Scientist: What is the target?

Colleague: It is a transcriptional regulator from Lactobacillus, possibly just one domain of it. The site is a mostly helical surface mixing hydrophobic and polar side chains.

Scientist: Here is the target sequence: MKRAVFLHIESILRGYPRMNDYIKQRLNNKYYSLDDDKAISVLIEQQMVVKNCLVNSTEEDQQLIDSLYFHHDPNKTIDGVAMDLNISRSSLFYKRNKFMEAIRRGLGW

And here is the starting design, a 92-residue minibinder: HEEELSEEEEEELMKKLEEIIKKAAKKIKKLKKKNPNDEDIKEAEKILKYLEKNPDEENIPYALALYIFLKAIESGNKRKRKKFRNLLKQIQ

The predicted pose of the binder on its target:
């Protein structure tokens, strides 16, 4: 996976917990036009792809993604996350990268 | 955790959901006239009926996805049509 694509998917995952708020904010914008709003289409696609990938993942992988992106503790290192989940650092990266690849495929990138 | 919405904010979101559903219904009616046996249009109609029977703000993303799918059918955007067909099936 290209670095730019990887970083973009990380940005999507970090924003995922607030995507409903972003959608609601855009719908309530006084200049909003349902037919002209390409940003809503992008948000919906991203939200649905992430949701589908989470649903098709194990509970353990969901916990990993949650710890890395959804409820990230800024004081916790990658090694700390791996320790909490009782997996090796290399296993953590393998599982994360596999999930990121599923997102990439779902987005068609 | 999700922030609580005021009663006014919830009412406005439900009005937006109703607007999306009404616009989707109009597009389905128009598209059926042109292609009455299209399987994607038949599936879209099933989703519309579900959304009409289940008015819930949590279904706003689902209603938006349906509308985007219908726009893709109407405009002939084969890539977006296929993508949203697959996404909508996975929610069901």
């Amino acid at each position: 996976m290209k670095r730019a694509v990887f970083l973009h998917i990380e940005s999507i995952l970090r924003g995922y917990p607030r995507m409903n708020d972003y959608i609601k904010q855009r719908l309530n914008n006084k200049y909003y036009s349902l037919d002209d709003d390409k940003a809503i289409s992008v948000l919906i696609e991203q939200q649905m792809v992430v949701k589908n990938c989470l649903v098709n993942s194990t509970e353990e992988d969901q916990q990993l993604i949650d710890s890395l992106y959804f409820h990230h503790d800024p004081n916790k290192t990658i090694d700390g996350v791996a320790m909490d989940l009782n997996i090796s650092r290399s296993s953590l990266f393998y599982k994360r990268n596999k999930f990121m690849e599923a997102i990439r495929r779902g987005l068609g990138w | 955790h999700e922030e609580e919405l005021s009663e006014e904010e919830e009412e406005e979101l439900m009005k937006k959901l109703e607007e999306i559903i009404k616009k989707a219904a109009k597009k389905i009616k128009k598209l059926k006239k042109k292609n009455p046996n299209d399987e994607d249009i038949k599936e879209a109609e099933k989703i519309l009926k579900y959304l009409e029977k289940n008015p819930d703000e949590e279904n706003i993303p689902y209603a938006l996805a349906l509308y985007i799918f219908l726009k893709a059918i109407e405009s002939g955007n084969k890539r977006k049509r296929k993508k949203f067909r697959n996404l909508l099936k996975q929610i069901q």

How do they meet?

Colleague: Binder helix 1 lies against the target's Lys24 and Leu27, helix 3 reaches from Leu27 to Met48, and helix 4 covers Glu45 to Asn52. All structures and outcomes here are computed, so experiments might show something different. Each variant is compared with the template, the best design so far.

Scientist: How does binding shift with Glu12Met/Leu64Trp/Lys83His/Leu88Phe? Binder Leu64 rests on the target's Leu27, Ile40 and Ile44, and Lys83 pairs with its Glu45. Glu12 and Leu88 only graze the target.

Colleague: Predicted binding shifts downward, and no reliable pose emerges. Tryptophan may crowd the hydrophobic patch, and histidine lacks lysine's reach and dependable charge, but neither can be singled out.

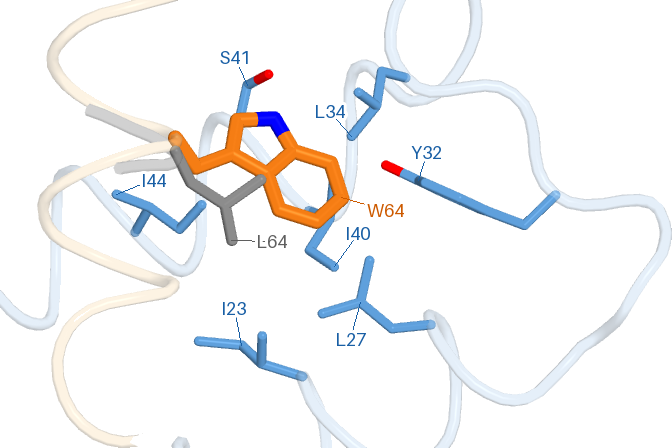
Binder Leu64Trp near target Leu27, Ile40 and Ile44, with the old side chain gray, the new one orange and target residues blue. Throughout, dashed lines are the polar contacts of just the one model drawn; the text follows the consensus of the predictions, so the two can differ.

Scientist: If we introduce Glu2Trp/Glu58Ile/Ile68Ala/Leu87Ala, should we expect improvement? Binder Ile68 contacts the target's Ser41 and Ile44, and Leu87 its Met48 and Val49. Glu2 sits near the like-charged target Asp21, and Glu58 brushes target Asn20.

Colleague: No, expect a decline. Binder Ala68 loses steady contact and Ala87 keeps only target Met48, while Trp2 and Ile58 offer little. Lost hydrophobic packing probably outweighs any relief from charge repulsion.

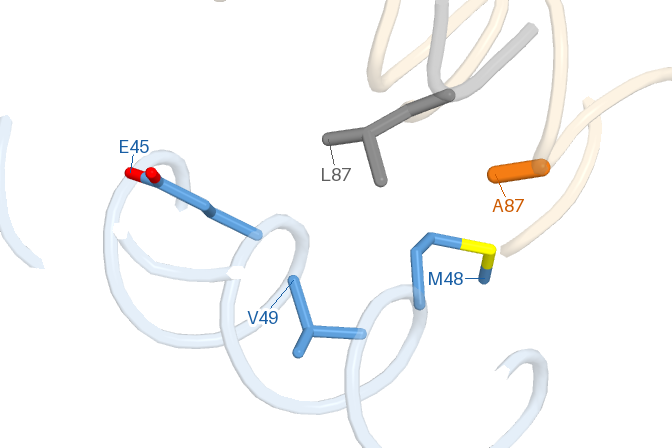
Binder Leu87Ala beside target Glu45, Met48 and Val49.

Scientist: True or false: Asn37Asp/Arg79Asn would outperform the template. Neither binder residue has a lasting contact with the target.

Colleague: False, the two are predicted to roughly tie. The replacements also stay off the target. A salt bridge appears between binder Glu57 and target Lys24, without evident benefit.

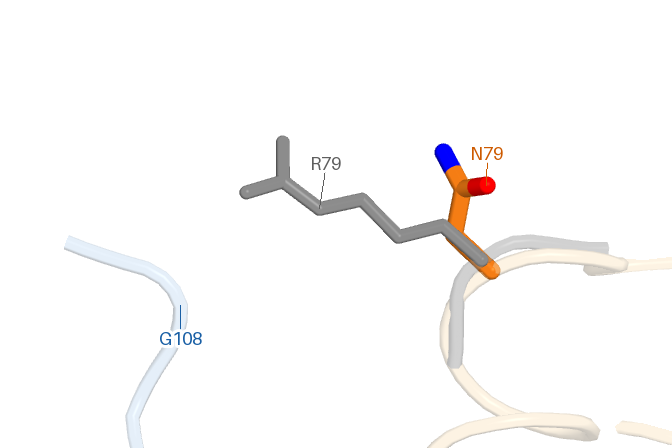
Binder Arg79Asn with target Gly108.

Scientist: Which way does Lys16Leu/Leu88Phe move binding? Binder Lys16 lies against target Leu27 and hydrogen-bonds to its backbone, while Leu88 skims target Met48.

Colleague: Downward, in the prediction. Binder Leu16 keeps the packing but cannot make that hydrogen bond. Phe88 and Phe84 now meet target Met48, but binder Ile91 leaves it. Either the missing bond or this rearrangement could be responsible.

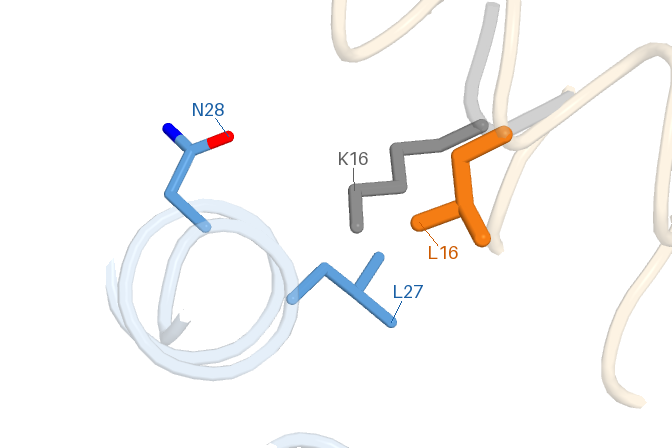
Binder Lys16Leu beside target Leu27 and Asn28.

Scientist: Should Glu12Asp improve the binder? Its Glu12 only just reaches target Asn28.

Colleague: No, expect no meaningful change. Aspartate keeps the charge and the marginal contact, so little seems to depend on the extra length.

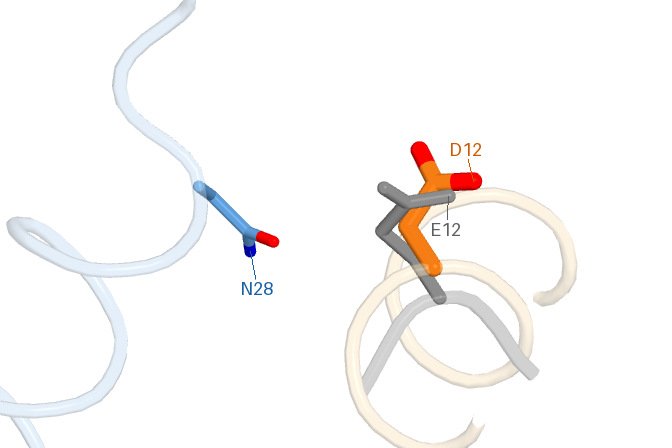
Binder Glu12Asp next to target Asn28.

Scientist: True or false: Glu12Leu/Glu58Gln/Tyr67Phe/Arg79Gln would beat the template. Binder Tyr67 contacts the target's Leu34 and Asp35, hydrogen-bonding to the latter. The other three touch little or nothing.

Colleague: False, they come out about even in the prediction. Binder Phe67 keeps target Leu34 but loses Asp35, Leu12 settles against target Asn28, and the glutamines make no steady contact. The tyrosine hydroxyl looks dispensable, unless the new packing offsets its loss.

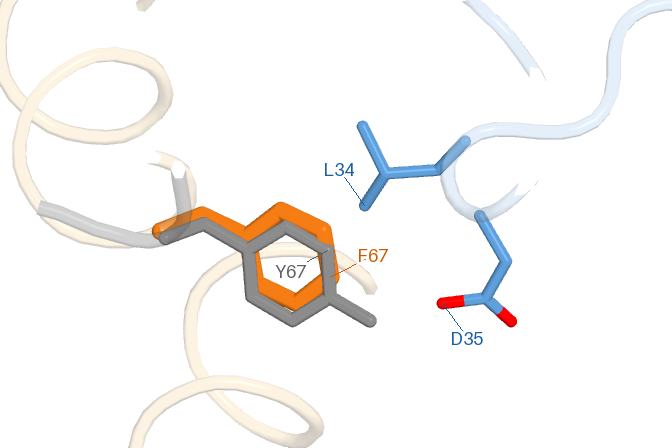
Binder Tyr67Phe beside target Leu34 and Asp35.

Scientist: What happens to binding with Leu5Asp/Gln90Asn? Binder Leu5 grazes target Lys24, and Gln90 both touches and hydrogen-bonds to target Asn52.

Colleague: It is predicted to shift upward, and this becomes the template. Binder Asp5 has no steady contact, and Asn90 touches target Asn52 without the hydrogen bond, so the local contacts don't explain the gain. Elsewhere, binder Lys23 meets target Leu34 and binder Glu57 pairs with target Lys24, though that pair has appeared before without helping.

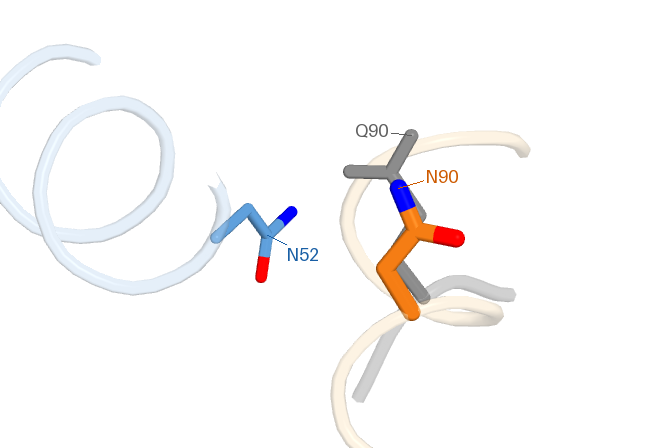
Binder Gln90Asn beside target Asn52.

Scientist: Would you expect Lys16Leu/Leu87Val to improve on that? Binder Lys16 bonds to the backbone of target Leu27, and Leu87 covers target Met48 and Val49.

Colleague: No, expect a decline. Binder Leu16 again offers packing without the hydrogen bond, and the shorter Val87 misses target Val49. Both losses echo earlier variants, and either could matter.

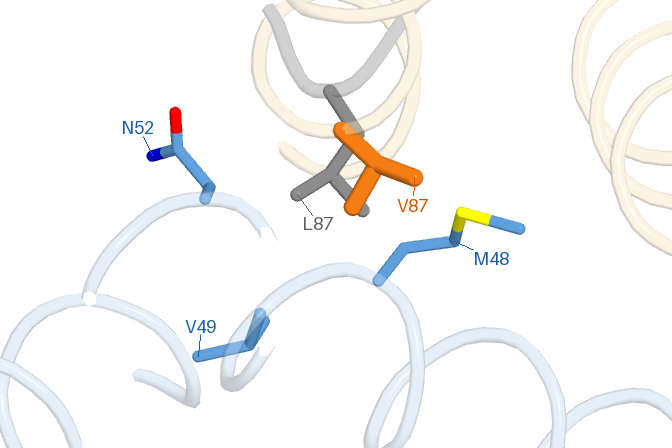
Binder Leu87Val near target Met48, Val49 and Asn52.

Scientist: True or false: Asp5Phe/Lys16Arg/Ala65Gln/Ile68Val would outperform the template. Binder Asp5 is off the target, Lys16 bonds to target Leu27, Ala65 touches target Met48, and Ile68 contacts target Ser41 and Ile44.

Colleague: True, by a large predicted margin, so all four carry forward. Binder Arg16 hydrogen-bonds to the backbones of target Leu27 and Asn29 and lies against Leu27 and Tyr32. Binder Phe5 reaches target Lys24, while Gln65 and Val68 keep their predecessors' partners. Arginine's several donors plausibly suit the exposed backbone carbonyls, though no variant isolates its contribution.

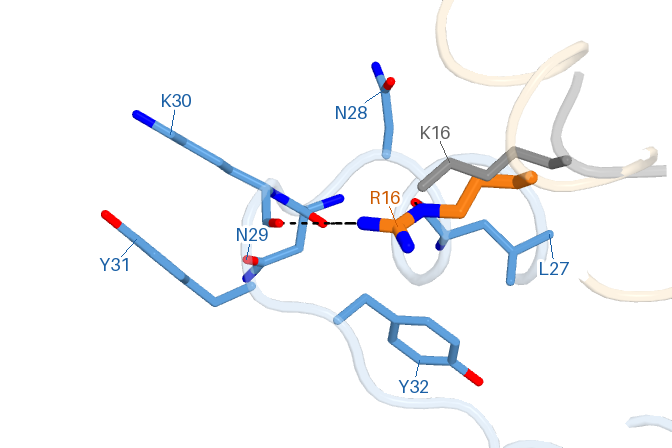
Binder Lys16Arg along the target stretch from Leu27 to Tyr32.

Scientist: How does binding respond to Glu9Gln/Leu87Arg? Binder Glu9 rests on target Asn28, and Leu87 now spans target Met48, Val49 and Asn52.

Colleague: Predicted binding falls sharply. Binder Gln9 keeps its contact. Arg87 forms a salt bridge with target Glu45 and bonds to the backbone of Gly106, but gives up Val49 and Asn52. Binder Lys83 loses its packing on that glutamate and its bond to that glycine, suggesting competition.

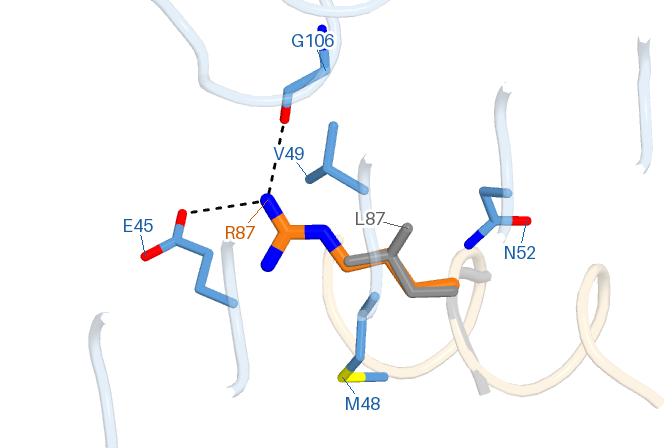
Binder Leu87Arg among target Glu45, Met48, Val49, Asn52 and Gly106.

Scientist: And should we expect improvement from Leu87Arg alone, replacing the same leucine?

Colleague: No, expect a steep decline, so this substitution suffices. Binder Arg87 still touches target Met48 and Val49, but again takes Glu45 and Gly106 from binder Lys83, which now loses its salt bridge too. The new bridge apparently just replaces an existing one, while putting charge on a hydrophobic patch.

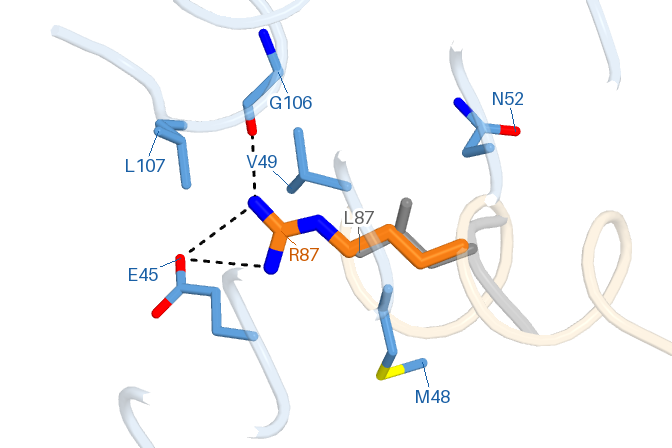
Binder Leu87Arg with target Glu45, Met48, Val49, Gly106 and Leu107.

Scientist: True or false: Arg16Met/Leu64Phe/Gln65Asn/Phe84Ile would beat the template. Binder Arg16 holds the target's Leu27 to Tyr32 stretch, Leu64 contacts its Ile40 and Ile44, Gln65 its Met48, and Phe84 its Glu45 and Met48.

Colleague: False, it is predicted to underperform badly, with no trustworthy pose. Methionine cannot supply arginine's hydrogen bonds, and the other substitutions reshape the central packing. The blame can't be apportioned.

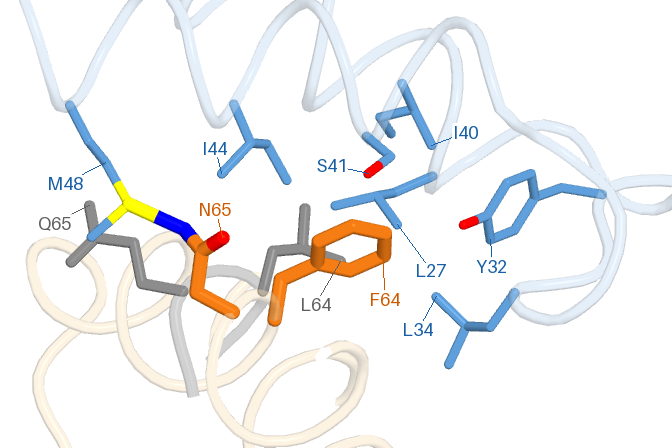
Binder Leu64Phe and Gln65Asn near target Ile40, Ile44 and Met48.

Scientist: Does binding shift with Pro61Phe? Binder Pro61, in helix 3, only brushes the target's Asn20, Ile44 and Gln47.

Colleague: It shifts upward in the prediction, giving a new template. Binder Phe61 lies against target Asn20, Ile23 and Lys24. The ring probably covers surface that proline cannot reach, including the isoleucine and the hydrocarbon part of the lysine.

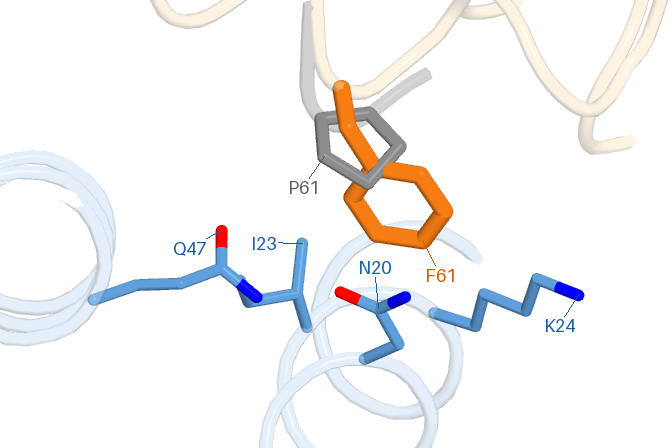
Binder Pro61Phe near target Asn20, Ile23, Lys24 and Gln47.

Scientist: If we introduce Phe61Arg/Asn90Leu, should the binder improve? Phe61 has those contacts, and binder Asn90 now hydrogen-bonds to target Asn52.

Colleague: No, expect a large decline. Binder Arg61 makes only glancing contacts, and Leu90 touches target Asn52 without bonding to it. Losing the ring likely accounts for part of this, and a positive charge may be unwelcome near target Lys24.

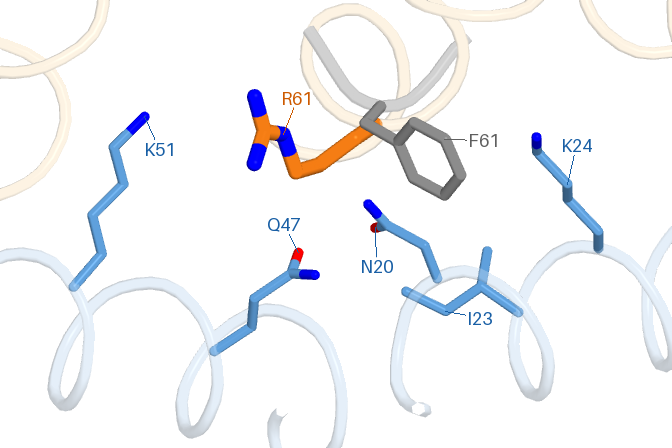
Binder Phe61Arg near target Asn20, Ile23, Lys24 and Gln47.

Scientist: True or false: His1Ser would outperform the template. Binder His1 makes no steady target contact.

Colleague: False, the prediction is a near tie. Serine doesn't engage the target either, as suits a loose chain end.

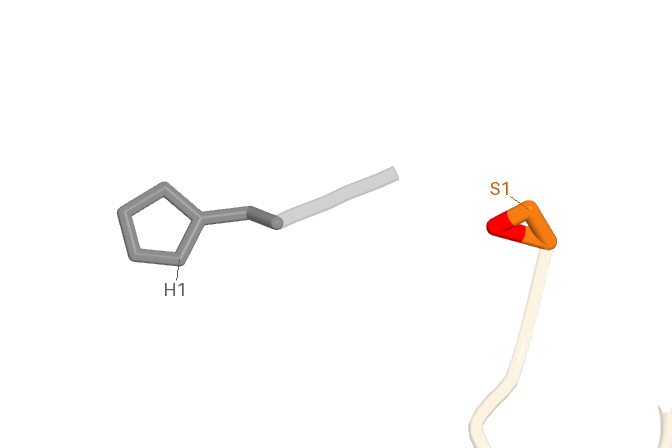
Binder His1Ser, with the old binder laid onto the new pose and no target residue close enough to draw.

Scientist: Where does binding go with Lys23Asn/Leu64Trp/Gln65Asp/Asn90Val? Binder Lys23 touches target Leu34 and pairs with Asp35. Binder Leu64 contacts the target's Ile40 and Ile44, Gln65 its Met48, and Asn90 its Asn52.

Colleague: Far downward in the prediction, and the pose moves. Binder Asn23 and Val90 lose contact, and Asp65 hardly reaches the target. Trp64 touches target Asp37, Ile40, Ser41 and Ile44, but binder Arg16 loses its bond to target Asn29. The bulky ring may push the binder out of register, though the lost polar contacts could matter as much.

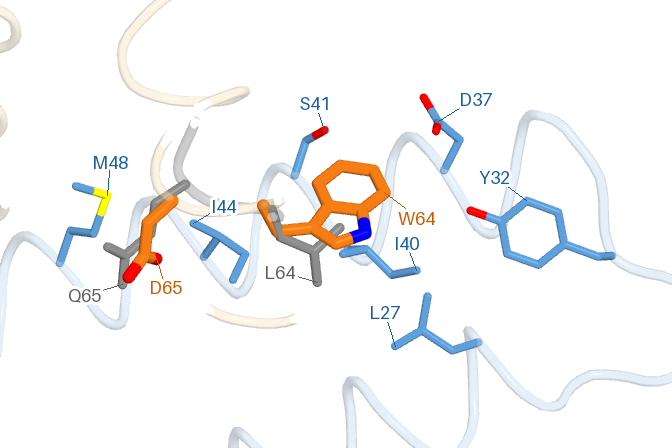
Binder Leu64Trp and Gln65Asp near target Asp37, Ile40, Ile44 and Met48.

Scientist: Which design is best overall?

Colleague: The template that gained Phe61. It differs from the start by Leu5Phe/Lys16Arg/Pro61Phe/Ala65Gln/Ile68Val/Gln90Asn and is predicted to bind far better, with a confidently modelled interface.

Its sequence is: HEEEFSEEEEEELMKRLEEIIKKAAKKIKKLKKKNPNDEDIKEAEKILKYLEKNPDEENIFYALQLYVFLKAIESGNKRKRKKFRNLLKNIQ

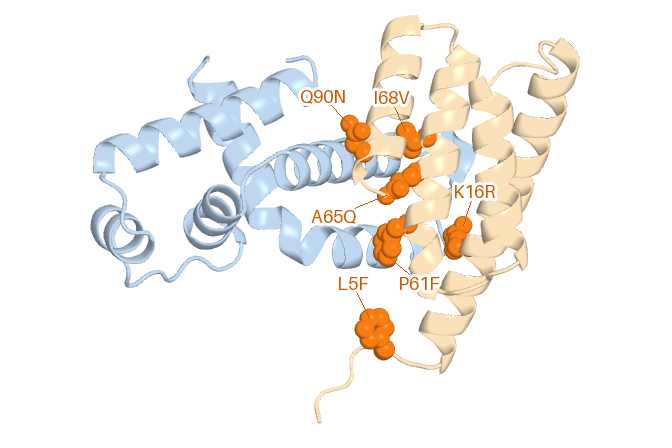
The whole final complex, with the target pale blue, the binder pale orange and side chains that differ from the start as orange spheres.

Scientist: So what does this target want from a binder?

Colleague: The predictions favor a hydrophobic center: binder Leu64 and Val68 over the target's Ile40, Ser41 and Ile44, and Phe84, Leu87 and Ile91 around its Met48. An aromatic ring at binder position 61 extends that cover to target Ile23 and Lys24.

Around it, they favor binder Arg16 bonding to the target backbone near Leu27 and Asn29, binder Lys23 and Lys83 pairing with target Asp35 and Glu45, and a small amide at binder position 90 facing target Asn52.

The clearest thing to avoid is arginine at binder position 87. Variants that shrink that leucine, put an aromatic at 64, or make 16 or 90 hydrophobic are also predicted to bind worse, though always alongside other substitutions. The changes tried at binder positions 1, 37 and 79 make little predicted difference.